# Tuning an antibody against a TrmB domain

The target is a transcription regulator TrmB N-terminal domain-containing protein: MSDKMLETETASATAPSLPRELQSPRAKLVYLYLTTNGDATVSEMGESLGMKKLSLYSILKTLRSEGLVDCDGDCYVPN

The starting binder is an antibody Fv: VH: QVQLQQPGAELVKPGASVRLSCKASGYTSTIREMYWVRQRPGQGLQSIGGITSSRRRINFNERFKTKATLTVDKSSSIAYLQLNSLTSEDSAVYYCTREVPDEDNPYTGYWGQGTLVTVSA VL: DIQMTQTTSSLSASLGDRVTISCRASQDIDDALNWYQQKPDGTVKLLIYYTNNLQSGVSSRFSGSGSGTDYSLTIKNLEQEDIATYFCQQDDSYPWTFGGGTKLEIK

This is the structural model for those sequences.
Amino acid sequence: MSDKMLETETASATAPSLPRELQSPRAKLVYLYLTTNGDATVSEMGESLGMKKLSLYSILKTLRSEGLVDCDGDCYVPN
Amino acid sequence: QVQLQQPGAELVKPGASVRLSCKASGYTSTIREMYWVRQRPGQGLQSIGGITSSRRRINFNERFKTKATLTVDKSSSIAYLQLNSLTSEDSAVYYCTREVPDEDNPYTGYWGQGTLVTVSA
Amino acid sequence: DIQMTQTTSSLSASLGDRVTISCRASQDIDDALNWYQQKPDGTVKLLIYYTNNLQSGVSSRFSGSGSGTDYSLTIKNLEQEDIATYFCQQDDSYPWTFGGGTKLEIK
Repeated sequence: MSDKMLETETASATAPSLPRELQSPRAKLVYLYLTTNGDATVSEMGESLGMKKLSLYSILKTLRSEGLVDCDGDCYVPN
Repeated sequence: QVQLQQPGAELVKPGASVRLSCKASGYTSTIREMYWVRQRPGQGLQSIGGITSSRRRINFNERFKTKATLTVDKSSSIAYLQLNSLTSEDSAVYYCTREVPDEDNPYTGYWGQGTLVTVSA
Repeated sequence: DIQMTQTTSSLSASLGDRVTISCRASQDIDDALNWYQQKPDGTVKLLIYYTNNLQSGVSSRFSGSGSGTDYSLTIKNLEQEDIATYFCQQDDSYPWTFGGGTKLEIK
């Protein structure tokens, strides 16, 4: 049973492959910024974190696809 | 659908001030940031700058430091551009624009239709 | 300020043509280059963001390319509704700056 449970849970009850942002220092920084500040626009994150908006767009798209952030009007917010 | 509504025209005299409005409406009318751009007759677009609902200027063109004052009224979903000490060089179309991310596009720019400001004696 | 230059101010082409509009920045802008369409009535809309990303709802006849200081917008299979002025804009540094525009006319 435990072996079959492990095979059935190749993806495990936790994220079986860590979300890409959890493996990236910049993605962790963006997520931490949002959880600390409650919300932010891309412009605000770019200025505060010293990051190019193109990088932020890529990171935010990934974080959103993983359910870690969402959009609220102009802003990204942590989930 | 996001919409930015601007009055069509303003006629003002030299030396006066005018306050231009930009009302956000649609499913995401709350404004966190708004940007303003002007276009003088027969010319290209010139950035004025942006304002956040926390009253912080962003992407601000220092050329407009004393000419333009930007505000946002978050509760009414209206952003304002006040132009001071108007001269004929300020005659232009003034656009508001904002970025609203959606599921497929982290960068989606929306533009108002523009307000034609005419400065004439 | 970063200067954006569109050396071609006016371009004339025929329906069905492929046209390319050039834009040059005074310094490297790291792909932070957007393209806008301004219709004759003054309506402005975003076409391409960050060099080559097509905005949702924009025809795939539009495409962007470039890097560093040199960027271009390509419109293939030109249609009547493409009559407009096209502006590049850099989003790398404050303040954002725009090219002077390229007016596209159909012969």

The site spans target helix residues, including Ser43, Glu44, Lys53, Leu54, Tyr57, Lys61 and Arg64, and loops and strands carrying Asp39, Thr41, Asp74 and Tyr76.

All structures and binding outcomes here are computed predictions, not assay results. Numbering is sequential along each chain, and residues without a heavy-chain or light-chain label belong to the target.

## Heavy-chain R32N and E99V, light-chain D91T

Is the R32N/E99V/D91T mutant a poorer binder than the starting design?

Prediction: No, a roughly equivalent binder. Salt bridges to Asp39, Glu44 and Lys53 disappear, but the antibody shifts and forms hydrogen bonds to Asp72 and Glu44, which may compensate. The starting design remains the running best.

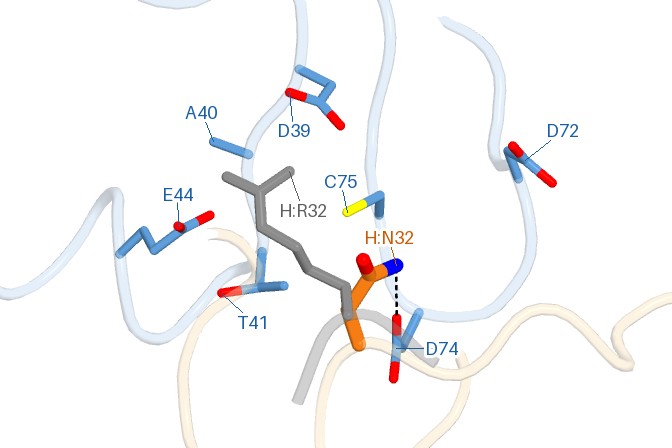
Heavy-chain R32N near Asp39, Glu44 and Asp74, with the old side chain gray, the new orange and target residues blue. In every panel, a dashed line is a polar contact in that particular model; the text goes by what most predictions agree on, which may be fewer bonds.

## Heavy-chain E103K and P106F

What is the expected binding outcome of E103K/P106F?

Prediction: Probably greatly improved binding. Heavy-chain Glu103 only grazes Arg64, whereas with lysine there is a backbone hydrogen bond to it and a salt bridge to Asp70. Heavy-chain Phe106 keeps proline's contact with Tyr57 and also reaches Lys61. Complementary charge and broader packing could both contribute, and both changes carry forward.

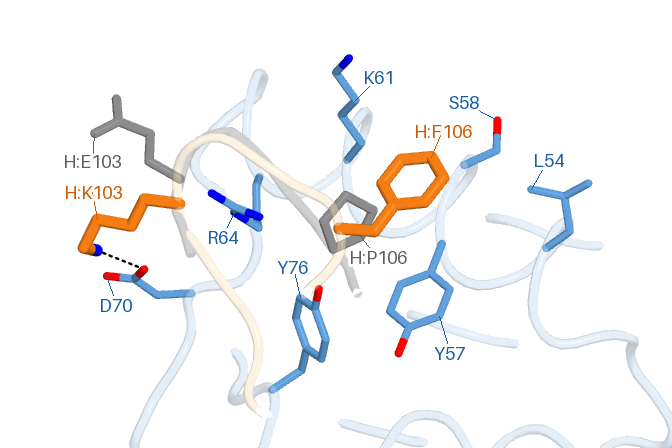
Heavy-chain P106F and E103K near Tyr57, Lys61, Arg64 and Asp70.

## Heavy-chain R55N, light-chain Y94I

Does R55N/Y94I retain less affinity than the running best?

Prediction: No, it retains about the same. Heavy-chain position 55 has no lasting contact in either form, and light-chain Tyr94 only brushes Ser43 and Lys53, so there seems little to lose. Neither change is kept.

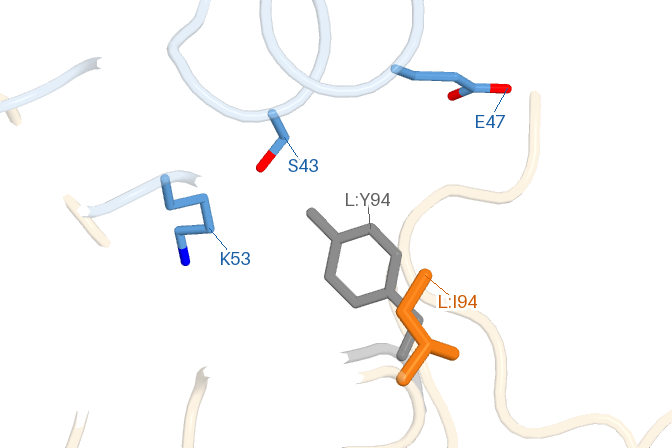
Light-chain Y94I near Ser43, Glu47 and Lys53.

## Heavy-chain Y35I, N59G and F106S

Is Y35I/N59G/F106S a poorer binder than the running best?

Prediction: Yes, a much poorer binder. Heavy-chain Ile35 loses the hydrogen bond to Ser43, and the small, polar heavy-chain Ser106 leaves Tyr57 and Lys61. Heavy-chain position 59 stays marginal. Lost aromatic packing is a plausible cause, though it is not tested alone.

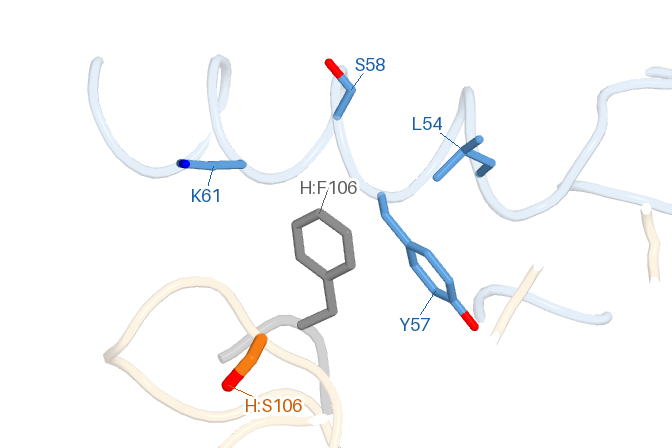
Heavy-chain F106S near Tyr57 and Lys61.

## Heavy-chain I58Y, light-chain Y94F

What is the expected binding outcome of I58Y/Y94F?

Prediction: Probably unchanged binding. Heavy-chain Ile58 rests against Glu47, but neither new ring holds a contact. Heavy-chain Tyr35 also loses its bond to Ser43, suggesting that these interactions are dispensable. The running best stands.

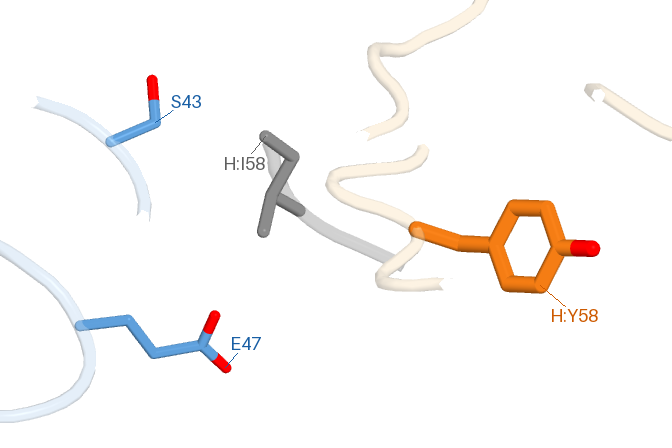
Heavy-chain I58Y near Ser43 and Glu47.

## Heavy-chain E33I and R55N, light-chain W96D

Does E33I/R55N/W96D retain less affinity than the running best?

Prediction: Yes, far less. The mutant cannot be placed reliably on the target, so its contacts are unknown. Isoleucine cannot reproduce the hydrogen bonds from heavy-chain Glu33 to Thr41 and Ser43, which makes it the likeliest culprit, since the other two positions have little or no contact beforehand.

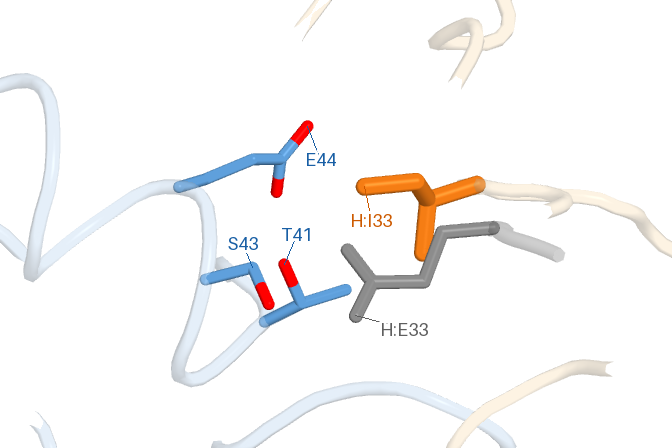
Heavy-chain E33I near Thr41, Ser43 and Glu44.

## Heavy-chain Y107E, light-chain Y50K

Is Y107E/Y50K a poorer binder than the running best?

Prediction: Yes, a far poorer one. Both original tyrosines lie against Tyr57, and light-chain Tyr50 also covers Leu54. Charged replacements probably suit this largely nonpolar patch badly, although no dependable model of the complex emerges.

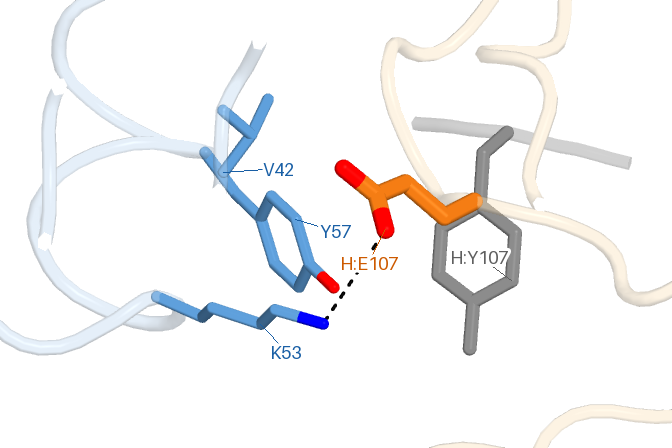
Heavy-chain Y107E near Val42, Lys53 and Tyr57.

## Heavy-chain R98N and E99T, light-chain Y50H

What is the expected binding outcome of R98N/E99T/Y50H?

Prediction: Probably diminished binding. Light-chain His50 preserves the packing against Leu54 and Tyr57. The cost more likely comes from losing two salt bridges, heavy-chain Arg98 to Asp74 and heavy-chain Glu99 to Lys53, along with that glutamate's hydrogen bond to Tyr57.

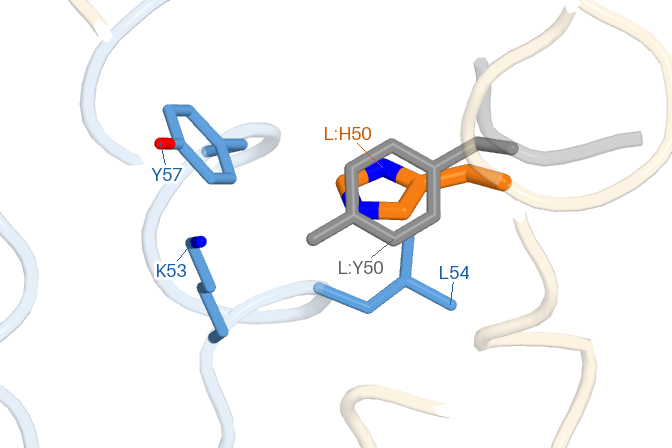
Light-chain Y50H near Leu54 and Tyr57.

## Heavy-chain E33A and F106P, light-chain Y94S

Does E33A/F106P/Y94S retain less affinity than the running best?

Prediction: Yes, much less. Heavy-chain Ala33 makes a backbone hydrogen bond to Asp74 but gives up Thr41 and Ser43. Heavy-chain Pro106 meets Tyr57 without reaching Lys61, while light-chain Ser94 remains peripheral. Tyr57 also loses heavy-chain Glu99 and light-chain Tyr50 as partners, so several losses may add up.

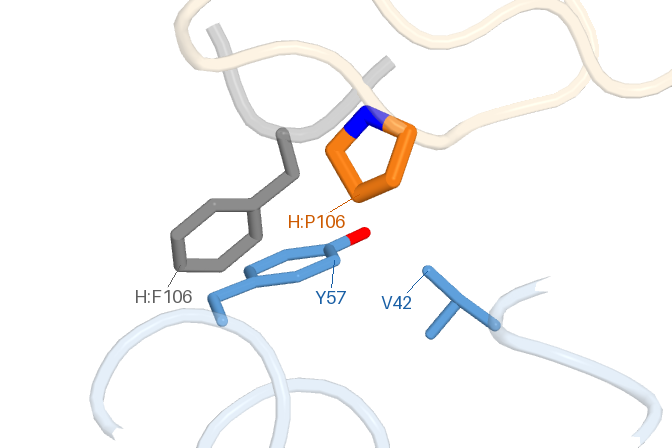
Heavy-chain F106P near Val42 and Tyr57, with the old binder overlaid on the new pose.

## Heavy-chain R57K and F106L, light-chain W96D

Is R57K/F106L/W96D a poorer binder than the running best?

Prediction: Yes, a poorer binder. Heavy-chain Leu106 still contacts Tyr57 and Lys61, and the other changes sit at the fringe, though light-chain Asp91 stops packing against Lys53. Leucine may fit less well than a flat ring, but the contacts do not settle it.

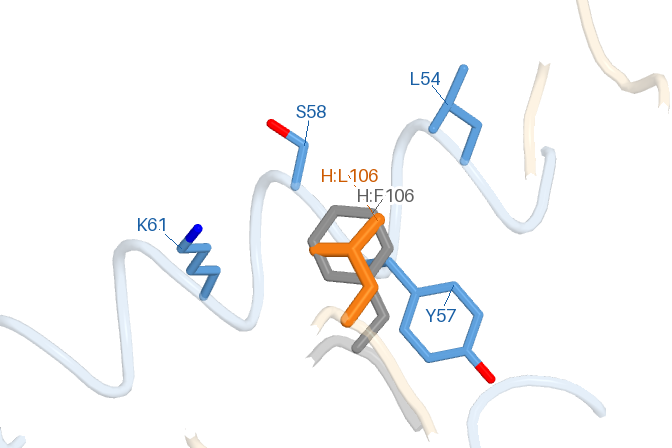
Heavy-chain F106L near Tyr57 and Lys61.

## Heavy-chain Y35F, D102H and K103R

What is the expected binding outcome of Y35F/D102H/K103R?

Prediction: Probably unchanged binding. Hydrogen bonds to Ser43 and Arg64 vanish, as do the Asp70 salt bridge and the contact between heavy-chain Phe106 and Lys61. These may be minor, or offset by gains such as heavy-chain Arg103 lying against Arg64. The changes are not kept.

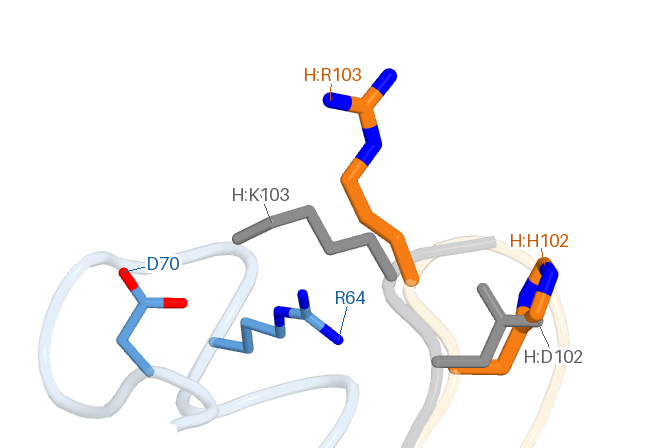
Heavy-chain K103R and D102H near Arg64 and Asp70.

## Heavy-chain E33R, light-chain Y50A

Does E33R/Y50A retain less affinity than the running best?

Prediction: Yes, far less. In a shifted pose, heavy-chain Arg33 trades hydrogen bonds to Thr41 and Ser43 for salt bridges to Asp39 and Glu44, while heavy-chain Arg32 loses its bridge to Glu44. Light-chain Ala50 no longer reaches Tyr57. The new charge pairs apparently cannot repay these losses.

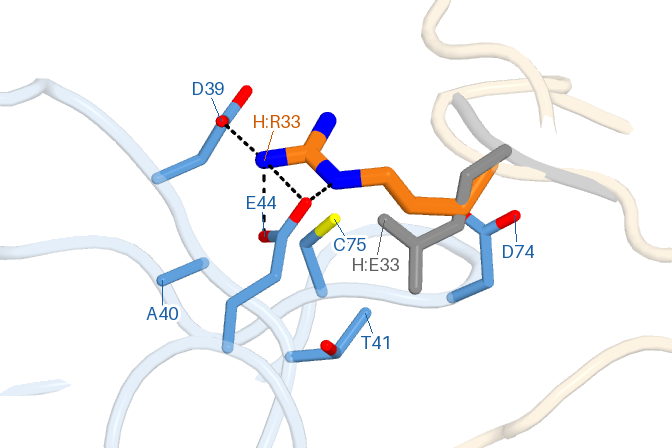
Heavy-chain E33R near Asp39, Thr41 and Glu44, with the old binder overlaid on the new pose.

## Heavy-chain T52Y, E99L and D104N

Is T52Y/E99L/D104N a poorer binder than the running best?

Prediction: Yes, much poorer. Heavy-chain Tyr52 gains packing against Ser43, and heavy-chain Asn104 loses only a faint contact with Arg64. The likelier problem is heavy-chain Leu99, whose nonpolar side chain can neither pair with Lys53 nor hydrogen-bond to Tyr57.

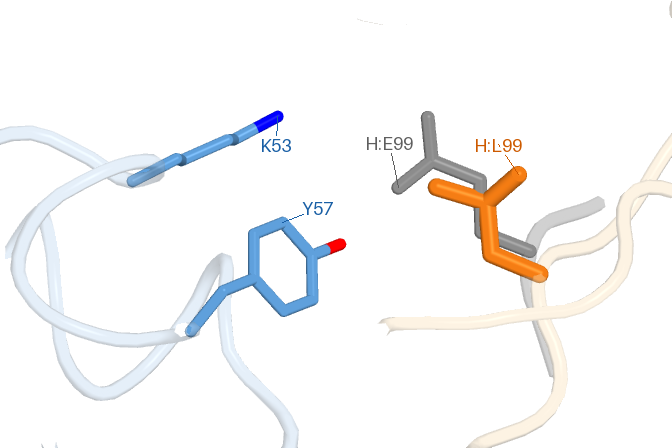
Heavy-chain E99L near Lys53 and Tyr57.

## Heavy-chain R98H and P101Y, light-chain D91K

What is the expected binding outcome of R98H/P101Y/D91K?

Prediction: Probably sharply diminished binding. With no trustworthy pose, only the old contacts offer clues. The changes remove salt-bridge partners of Asp74 and Lys53, and may set positive charge beside the latter. Tyrosine may also crowd the spot where heavy-chain Pro101 nestles against Cys71, Asp74 and Tyr76.

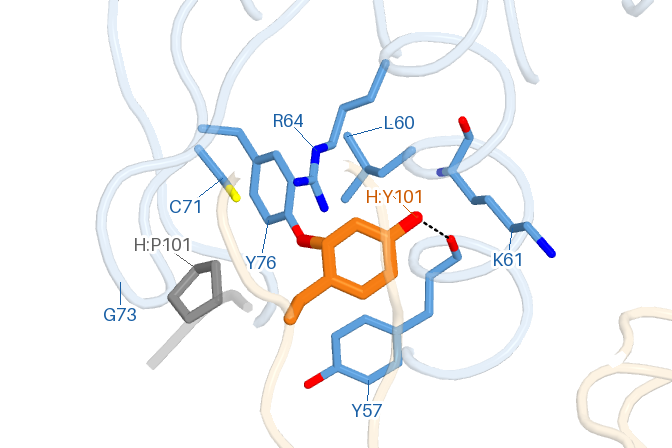
Heavy-chain P101Y near Tyr57, Cys71 and Tyr76.

## Heavy-chain R55N, light-chain D31G and W96D

Does R55N/D31G/W96D retain less affinity than the running best?

Prediction: No, it holds more. Direct contacts do not explain why: light-chain Gly31 skims Leu54 as aspartate does, and the other new residues make no lasting contact. The benefit may be indirect, since heavy-chain Ile58 now leans on Ser43 and Glu44, and light-chain Asp92 on Lys52. All three changes carry forward.

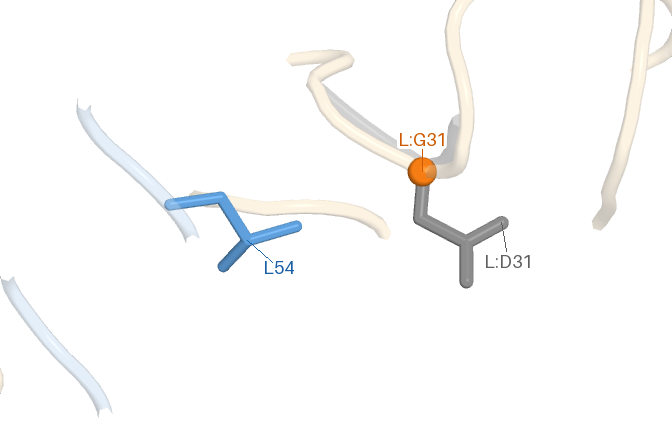
Light-chain D31G near Leu54.

## Heavy-chain I58E and E99D, light-chain Y50E

Is I58E/E99D/Y50E a poorer binder than the running best?

Prediction: Yes, far poorer. Heavy-chain Glu58 brings negative charge close to Glu44 and Glu47, probably causing repulsion. Heavy-chain Asp99 keeps its charge but seems too short to bond with Lys53 and Tyr57. Light-chain Glu50 retains Leu54 but loses Tyr57.

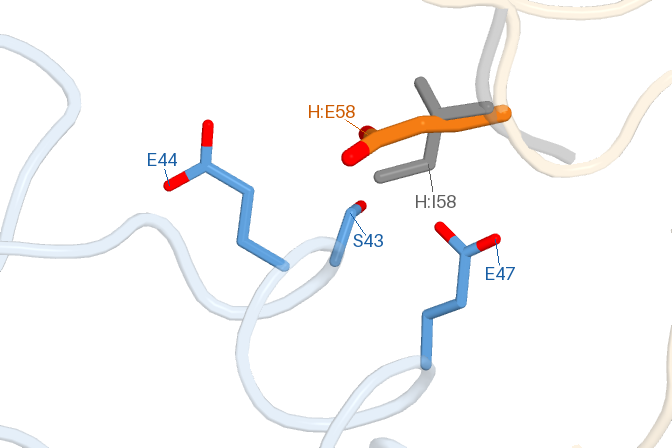
Heavy-chain I58E near Ser43, Glu44 and Glu47.

## Heavy-chain E33I, light-chain Y94I

What is the expected binding outcome of E33I/Y94I?

Prediction: Probably greatly diminished binding. Heavy-chain Ile33 sits against Thr41 and Glu44, but the hydrogen bonds to Thr41, Ser43 and Asp74 are gone. Light-chain Y94I gives up only a glancing contact and is tolerated in an earlier mutant, which points to those missing bonds.

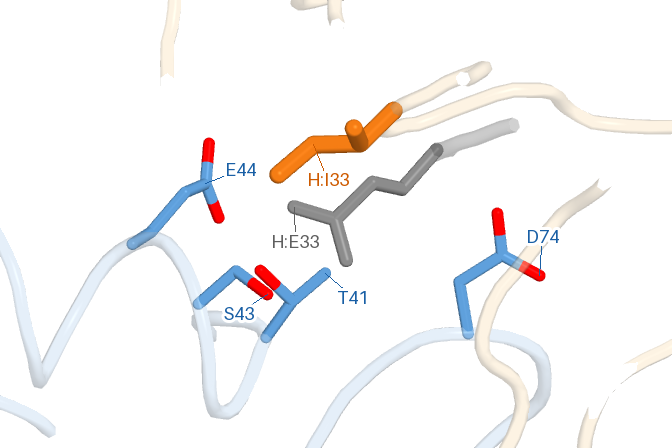
Heavy-chain E33I near Thr41, Ser43 and Asp74.

## Heavy-chain E99K and P101L, light-chain G31V

Does E99K/P101L/G31V retain less affinity than the running best?

Prediction: Yes, much less. Heavy-chain Lys99 reverses the charge that pairs with Lys53 and loses the Tyr57 bond too. Heavy-chain Leu101 abandons Cys71, Asp74 and Tyr76 for Tyr57. Either could be costly, while light-chain Val31 still only grazes Leu54.

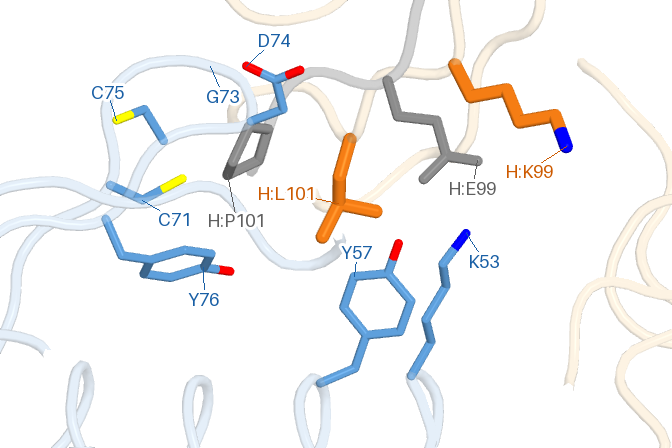
Heavy-chain P101L and E99K near Lys53, Tyr57, Asp74 and Tyr76.

## The final design

The overall best carries heavy-chain R55N, E103K and P106F with light-chain D31G and W96D: VH: QVQLQQPGAELVKPGASVRLSCKASGYTSTIREMYWVRQRPGQGLQSIGGITSSNRRINFNERFKTKATLTVDKSSSIAYLQLNSLTSEDSAVYYCTREVPDKDNFYTGYWGQGTLVTVSA VL: DIQMTQTTSSLSASLGDRVTISCRASQDIDGALNWYQQKPDGTVKLLIYYTNNLQSGVSSRFSGSGSGTDYSLTIKNLEQEDIATYFCQQDDSYPDTFGGGTKLEIK

It is predicted to bind far better than the start, with moderate confidence in the modelled interface.

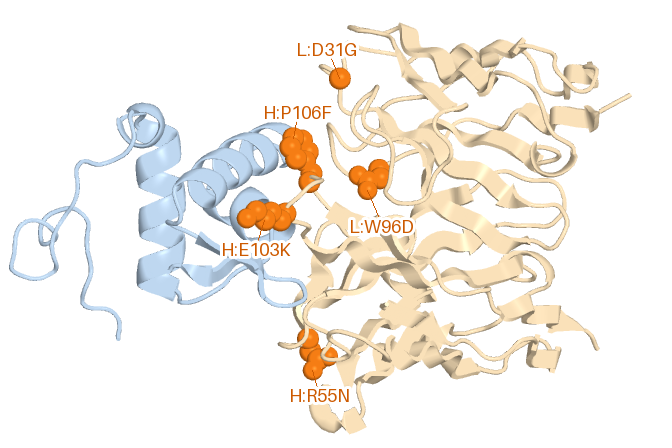
The final complex, with the target pale blue, the binder pale orange and changed side chains as orange spheres.

## What this target wants

The predictions favor aromatic packing around Tyr57, supplied by heavy-chain Phe106, heavy-chain Tyr107 and light-chain Tyr50, and a compact heavy-chain Pro101 against Cys71 and Tyr76. They also favor two glutamates: heavy-chain Glu33 to hydrogen-bond with Thr41 and Ser43, and heavy-chain Glu99 to reach Lys53 and Tyr57.

Matching charges surround this core. Heavy-chain Arg32 meets Asp39 and Glu44, heavy-chain Arg98 meets Asp74, and light-chain aspartates 91 and 92 meet Lys53 and Lys52. Heavy-chain positions 35 and 55 and light-chain position 94 appear more forgiving.

The predictions argue against shrinking or charging the aromatic cluster, placing acid beside Glu44 and Glu47, and replacing either glutamate, although one mutant with a shifted pose tolerates heavy-chain Val99. Because every mutant combines changes, these single-position preferences remain inferences.